Antibody Fv variants against porcine AQN-3

The target is the carbohydrate-binding protein AQN-3 from Sus scrofa.

Target sequence: AQNKGSDDCGGFLKNYSGWISYYKALTTNCVWTIEMKPGHKIILQILPLNLTCGKEYLEVRDQRAGPDNFLKVCGGTGFVYQSSHNVATVKYSRDSHHPASSFNVYFYGIPQGAKA

Starting antibody Fv: VH: EVQLVQSGAEVKKPGASVKVSCKASGYSFTDSAFHWVRQAPGQGLEWIGYINLLIGYTTYRRKFQGRVTMTADTSTSTVYMELSSLRSEDTAVYYCARSDLLWYSPSLMAYWGQGTLVTVSS VL: DVQVTQSPSSLSASVGDRVTITCRSSQSLLSSNGTKFLSWYLHKPGKAPQLLIYEVSNRASGVPDRFSGSGSGTDFTLTISSLQPEDFATYYCQQGFSFPFTFGQGTKVEIK

All structures and binding outcomes described here are computed predictions, not measurements.

The first variant carries light-chain F99Y (each chain is numbered sequentially). Phe99, in CDR-L3, rests on target Gly78 and makes backbone hydrogen bonds to it and Thr77. The variant is predicted to bind worse, so the starting design remains the parent, the best design so far. Tyrosine keeps these contacts, but heavy-chain Tyr50 loses its hydrogen bond to target Gln45, suggesting that the added hydroxyl disturbs the surrounding fit.

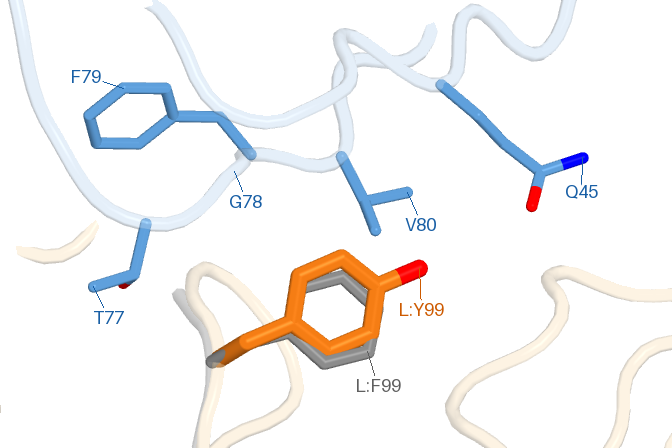
Light-chain F99Y beside target Gln45 and Thr77 to Val80, with the old side chain gray, the new one orange and target residues blue. Dashes in these pictures mark polar contacts in a single prediction; only those that persist from model to model count as bonds in the text.

Heavy-chain A110D replaces a CDR-H3 alanine that has no lasting contact with the target. The result is a predicted gain, and this variant becomes the parent. Asp110 forms a salt bridge with target Lys115, which loses its hydrogen bonds to heavy-chain Tyr104 and Tyr111. Charge pairing may help in this setting, though it comes in exchange for other contacts.

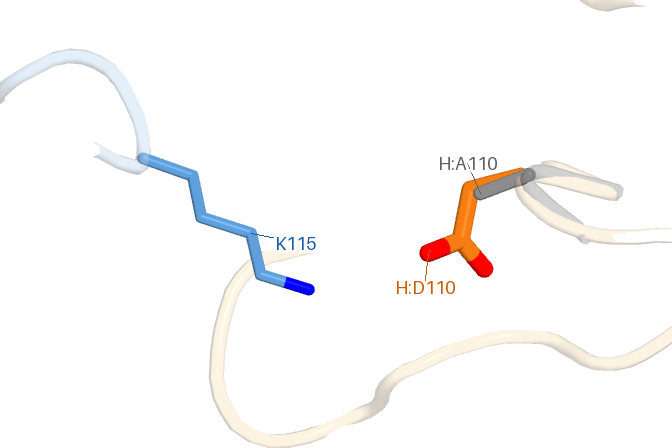
Heavy-chain A110D with target Lys115.

Heavy-chain W103I changes a CDR-H3 tryptophan lying against target Pro111, Ala114 and Lys115. A large predicted loss follows, and tryptophan stays. Of these three contacts, isoleucine holds only Ala114, probably because a short, branched side chain cannot span the surface that a flat ring covers.

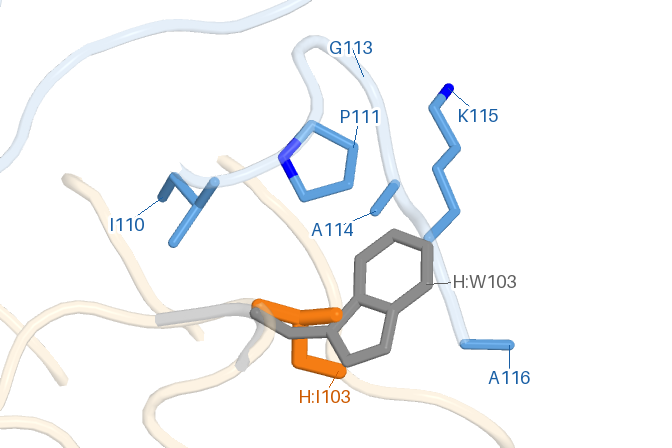
Heavy-chain W103I with target Pro111, Ala114 and Lys115.

Heavy-chain W103F offers the same three target residues a smaller ring. Predicted binding is about the same, and the parent stands. Phenylalanine covers target Pro111 and Lys115, which suggests that an aromatic face matters more here than tryptophan's full size.

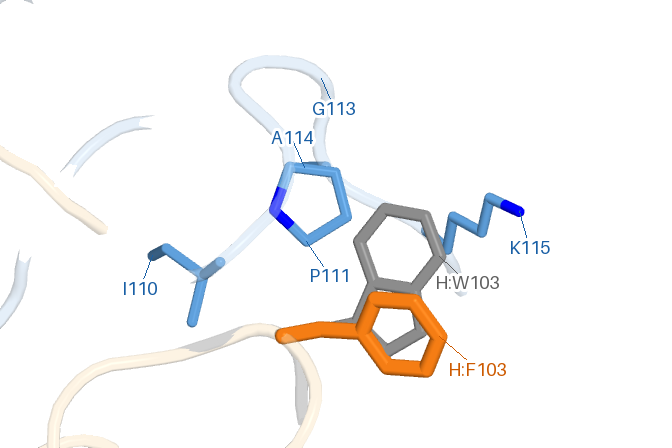
Heavy-chain W103F near target Pro111, Ala114 and Lys115.

Light-chain N33G/K36N alters CDR-L1, where Asn33 lies against target Tyr81 and hydrogen-bonds to the Gln82 backbone, while Lys36 grazes target Ser84. The pair is predicted to bind worse and is dropped. Gly33 only skims the target, Asn36 makes no lasting contact, and neighbouring loop residues take new partners. The loop may settle less favorably, but the effects of the two edits cannot be separated.

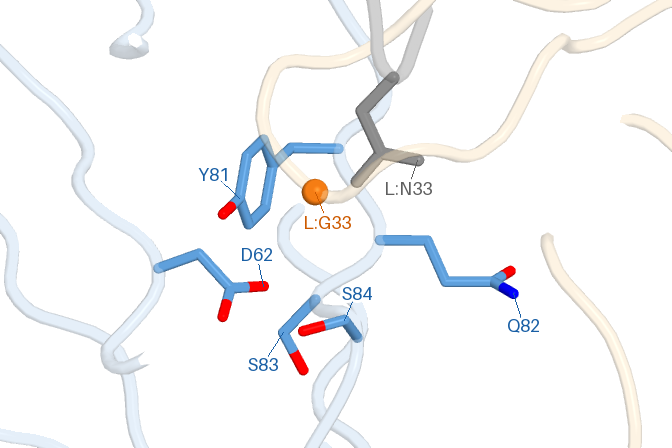
Light-chain N33G near target Asp62 and Tyr81 to Ser84, with the parent laid onto the new pose.

In heavy-chain I55L/L102V, the outgoing Ile55 of CDR-H2 sits against target Trp19 and Tyr106, and Leu102 of CDR-H3 brushes target Ile110 and Pro111. The predicted loss is large, and neither edit is kept. The variant cannot be placed reliably on the target, so its contacts offer no explanation. Both edits change side-chain branching, which can matter even when hydrophobic character is preserved.

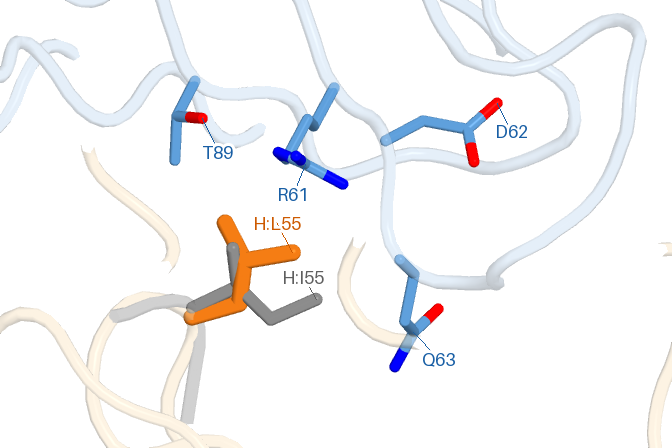
Heavy-chain I55L with target Arg61, Asp62, Gln63 and Thr89, the parent laid onto the new pose.

Light-chain N33G/G34A again removes the asparagine that meets target Tyr81 and Gln82, and also replaces a glycine with no regular partner. A slight predicted gain makes this the parent. Gly33 grazes target Gln82 and Ala34 makes no lasting contact, so any benefit may lie in loop shape. Losing Asn33 is evidently tolerable in this pairing.

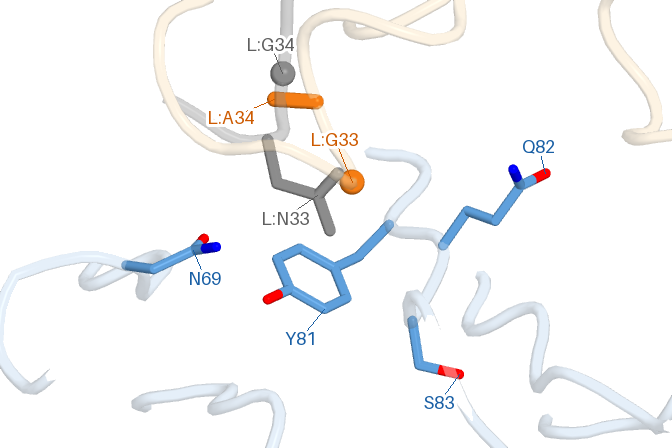
Light-chain N33G/G34A with target Asn69 and Tyr81 to Ser83.

Heavy-chain Y57L replaces a CDR-H2 ring resting on target Leu47 and Pro48. This variant is predicted to bind worse and is set aside. Leucine reaches only Leu47, while heavy-chain Asn52 and Ile55 lose their respective contacts with target Gln45 and Trp19. The broader tyrosine may help seat the whole loop.

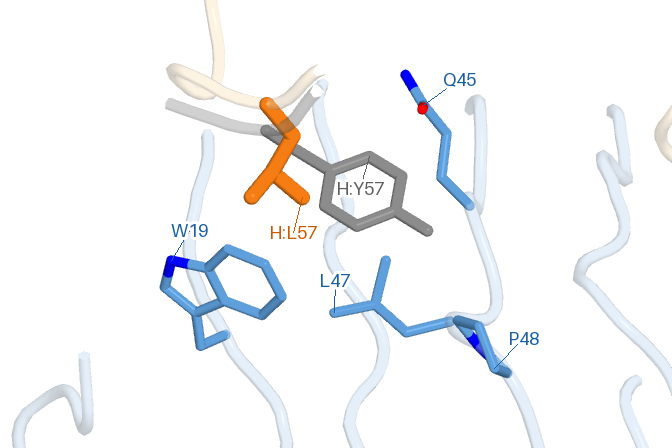
Heavy-chain Y57L with target Trp19, Gln45, Leu47 and Pro48.

Heavy-chain Y57T/L101Y changes that same tyrosine along with a CDR-H3 leucine that touches target Tyr108. Together they bring a large predicted loss, leaving the parent in place. Tyr101 still meets target Tyr108, but Thr57 has no lasting contact. This fits a need for a broad side chain at heavy-chain position 57, although the added bulk at 101 could also contribute.

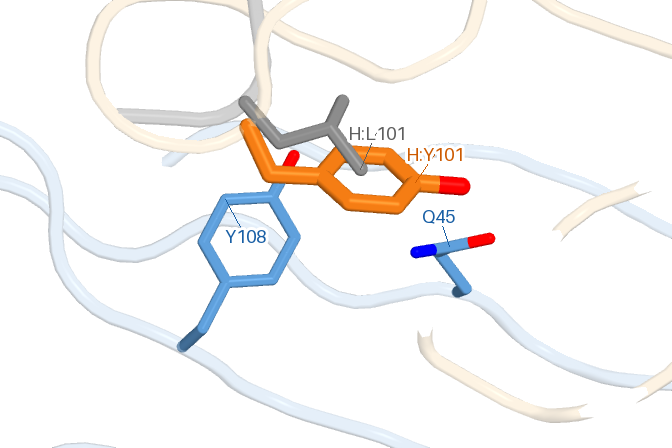
Heavy-chain L101Y with target Gln45 and Tyr108.

Heavy-chain D110E lengthens an aspartate that, in the current parent, only grazes target Lys115. The variant is predicted to bind slightly better and is carried forward. Glu110 makes a salt bridge to the lysine, plausibly because its extra methylene group eases the reach.

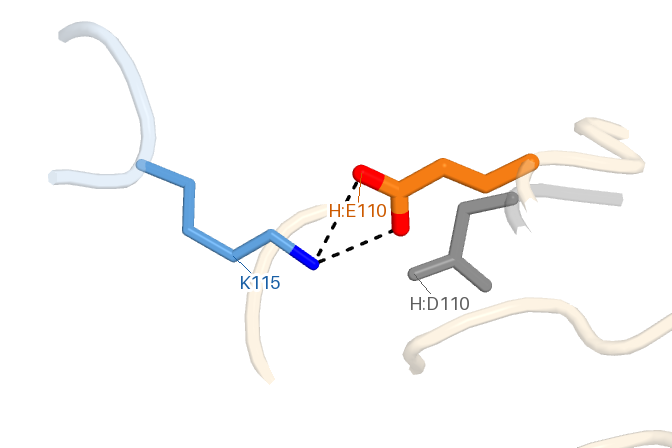
Heavy-chain D110E with target Lys115.

Heavy-chain E110A removes that bridge to target Lys115 and restores the original alanine. The prediction hardly changes, and glutamate is retained. Alanine has no regular partner, but heavy-chain Tyr104 regains its hydrogen bond to the lysine's backbone. Such compensation may be why the value of an acid here seems to depend on the rest of the design.

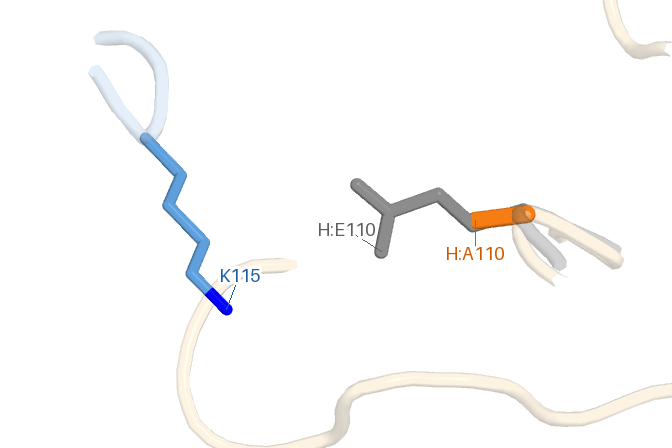
Heavy-chain E110A with target Lys115.

Light-chain F37L exchanges a CDR-L1 ring lying across target Val80, Tyr81 and Gln82. It yields a slight predicted gain and becomes the parent. Leucine keeps the contacts with Val80 and Gln82 and gives up Tyr81. The smaller side chain may fit more easily, though the contacts alone do not explain the result.

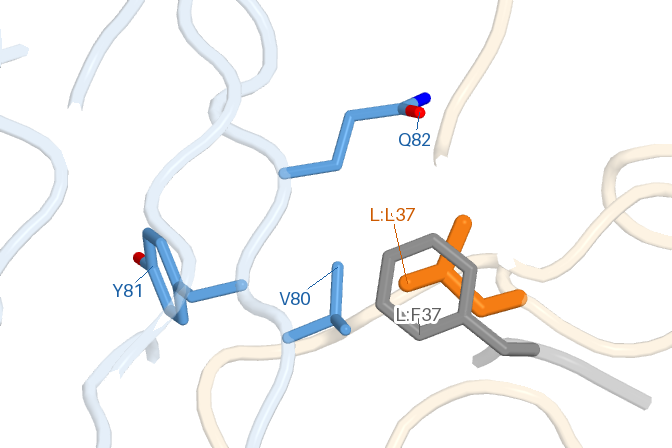
Light-chain F37L with target Val80, Tyr81 and Gln82.

E110A/G33L combines removal of the heavy-chain glutamate paired with target Lys115 and replacement of the light-chain glycine that skims target Asn69 and Phe70. Predicted binding stays about level, so neither edit is adopted. Light-chain Leu33 settles against target Asn69. Heavy-chain Ala110 has no lasting contact, but heavy-chain Tyr27 now engages target Lys115, again suggesting that the lysine can exchange partners.

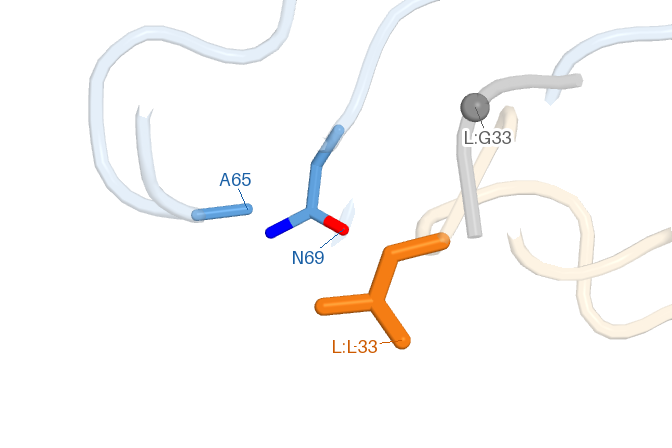
Light-chain G33L near target Ala65 and Asn69, with the parent laid onto the new pose.

Heavy-chain N52D/P106F changes an asparagine hydrogen-bonded to target Gln45 and a proline resting on target Val80. There is no clear predicted change, and the parent is kept. Asp52 merely brushes Gln45, whereas Phe106 spreads over target Ile43, Gln45 and Val80 and makes a backbone hydrogen bond to target Tyr108. The added packing may offset the lost bond, but neither edit is tested alone.

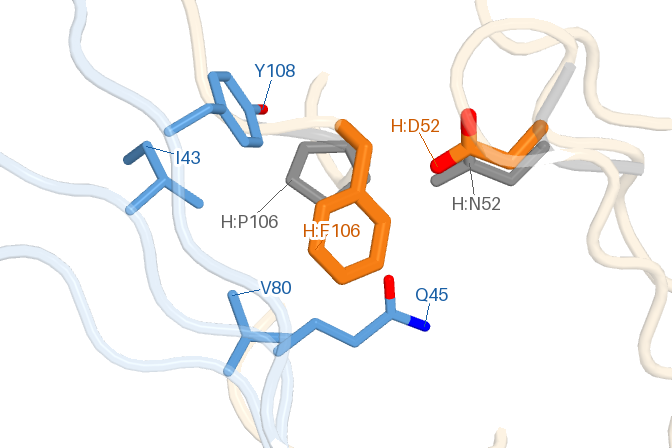
Heavy-chain N52D/P106F with target Ile43, Gln45, Val80 and Tyr108.

Heavy-chain D100Y replaces the other CDR-H3 acid that forms a salt bridge with target Lys115. The variant is predicted to bind about as well as the parent and is not taken up. Tyr100 finds no regular partner, while heavy-chain Trp103 adds a hydrogen bond to the lysine's backbone. With heavy-chain Glu110 present, a second acid appears dispensable.

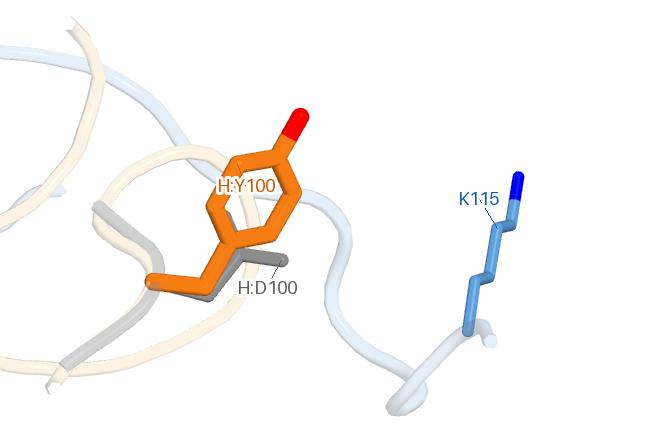
Heavy-chain D100Y with target Lys115.

The best design overall carries heavy-chain A110E and light-chain N33G/G34A/F37L. It is predicted to bind far better than the start, and its interface is modelled with confidence.

Final antibody Fv: VH: EVQLVQSGAEVKKPGASVKVSCKASGYSFTDSAFHWVRQAPGQGLEWIGYINLLIGYTTYRRKFQGRVTMTADTSTSTVYMELSSLRSEDTAVYYCARSDLLWYSPSLMEYWGQGTLVTVSS VL: DVQVTQSPSSLSASVGDRVTITCRSSQSLLSSGATKLLSWYLHKPGKAPQLLIYEVSNRASGVPDRFSGSGSGTDFTLTISSLQPEDFATYYCQQGFSFPFTFGQGTKVEIK

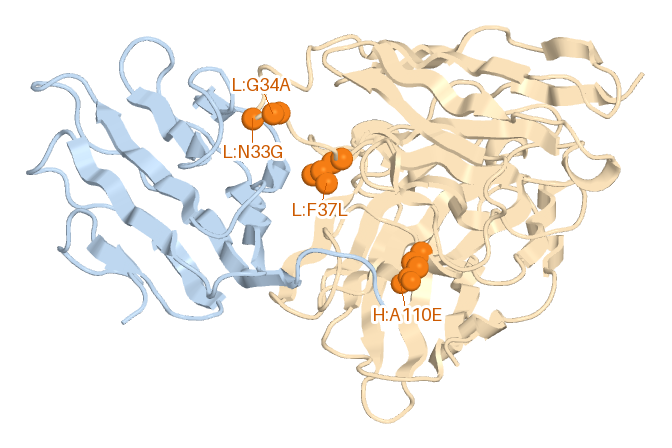
The whole final complex, with the target pale blue, the binder pale orange and side chains that differ from the start as orange spheres.

Against AQN-3, the predictions favor an aromatic ring at heavy-chain position 103 over target Pro111 and Lys115, tyrosine at heavy-chain 57 over target Leu47 and Pro48, and phenylalanine at light-chain 99 along target Thr77 to Val80. Leucine suffices at light-chain 37, against target Val80 and Gln82. Glutamate at heavy-chain 110 suits target Lys115, although either acid paired with that lysine can be removed singly at little predicted cost. The modelled interface also includes hydrogen bonds from heavy-chain Tyr50 and Asn52 to target Gln45, and an untested salt bridge from light-chain Glu55 to target Lys41.

The predictions disfavor trading the rings at heavy-chain 57 and 103 for smaller aliphatic side chains, or adding a hydroxyl at light-chain 99. They also weigh against light-chain N33G/K36N and, more strongly, heavy-chain Y57T/L101Y and I55L/L102V, however conservative the latter pair looks.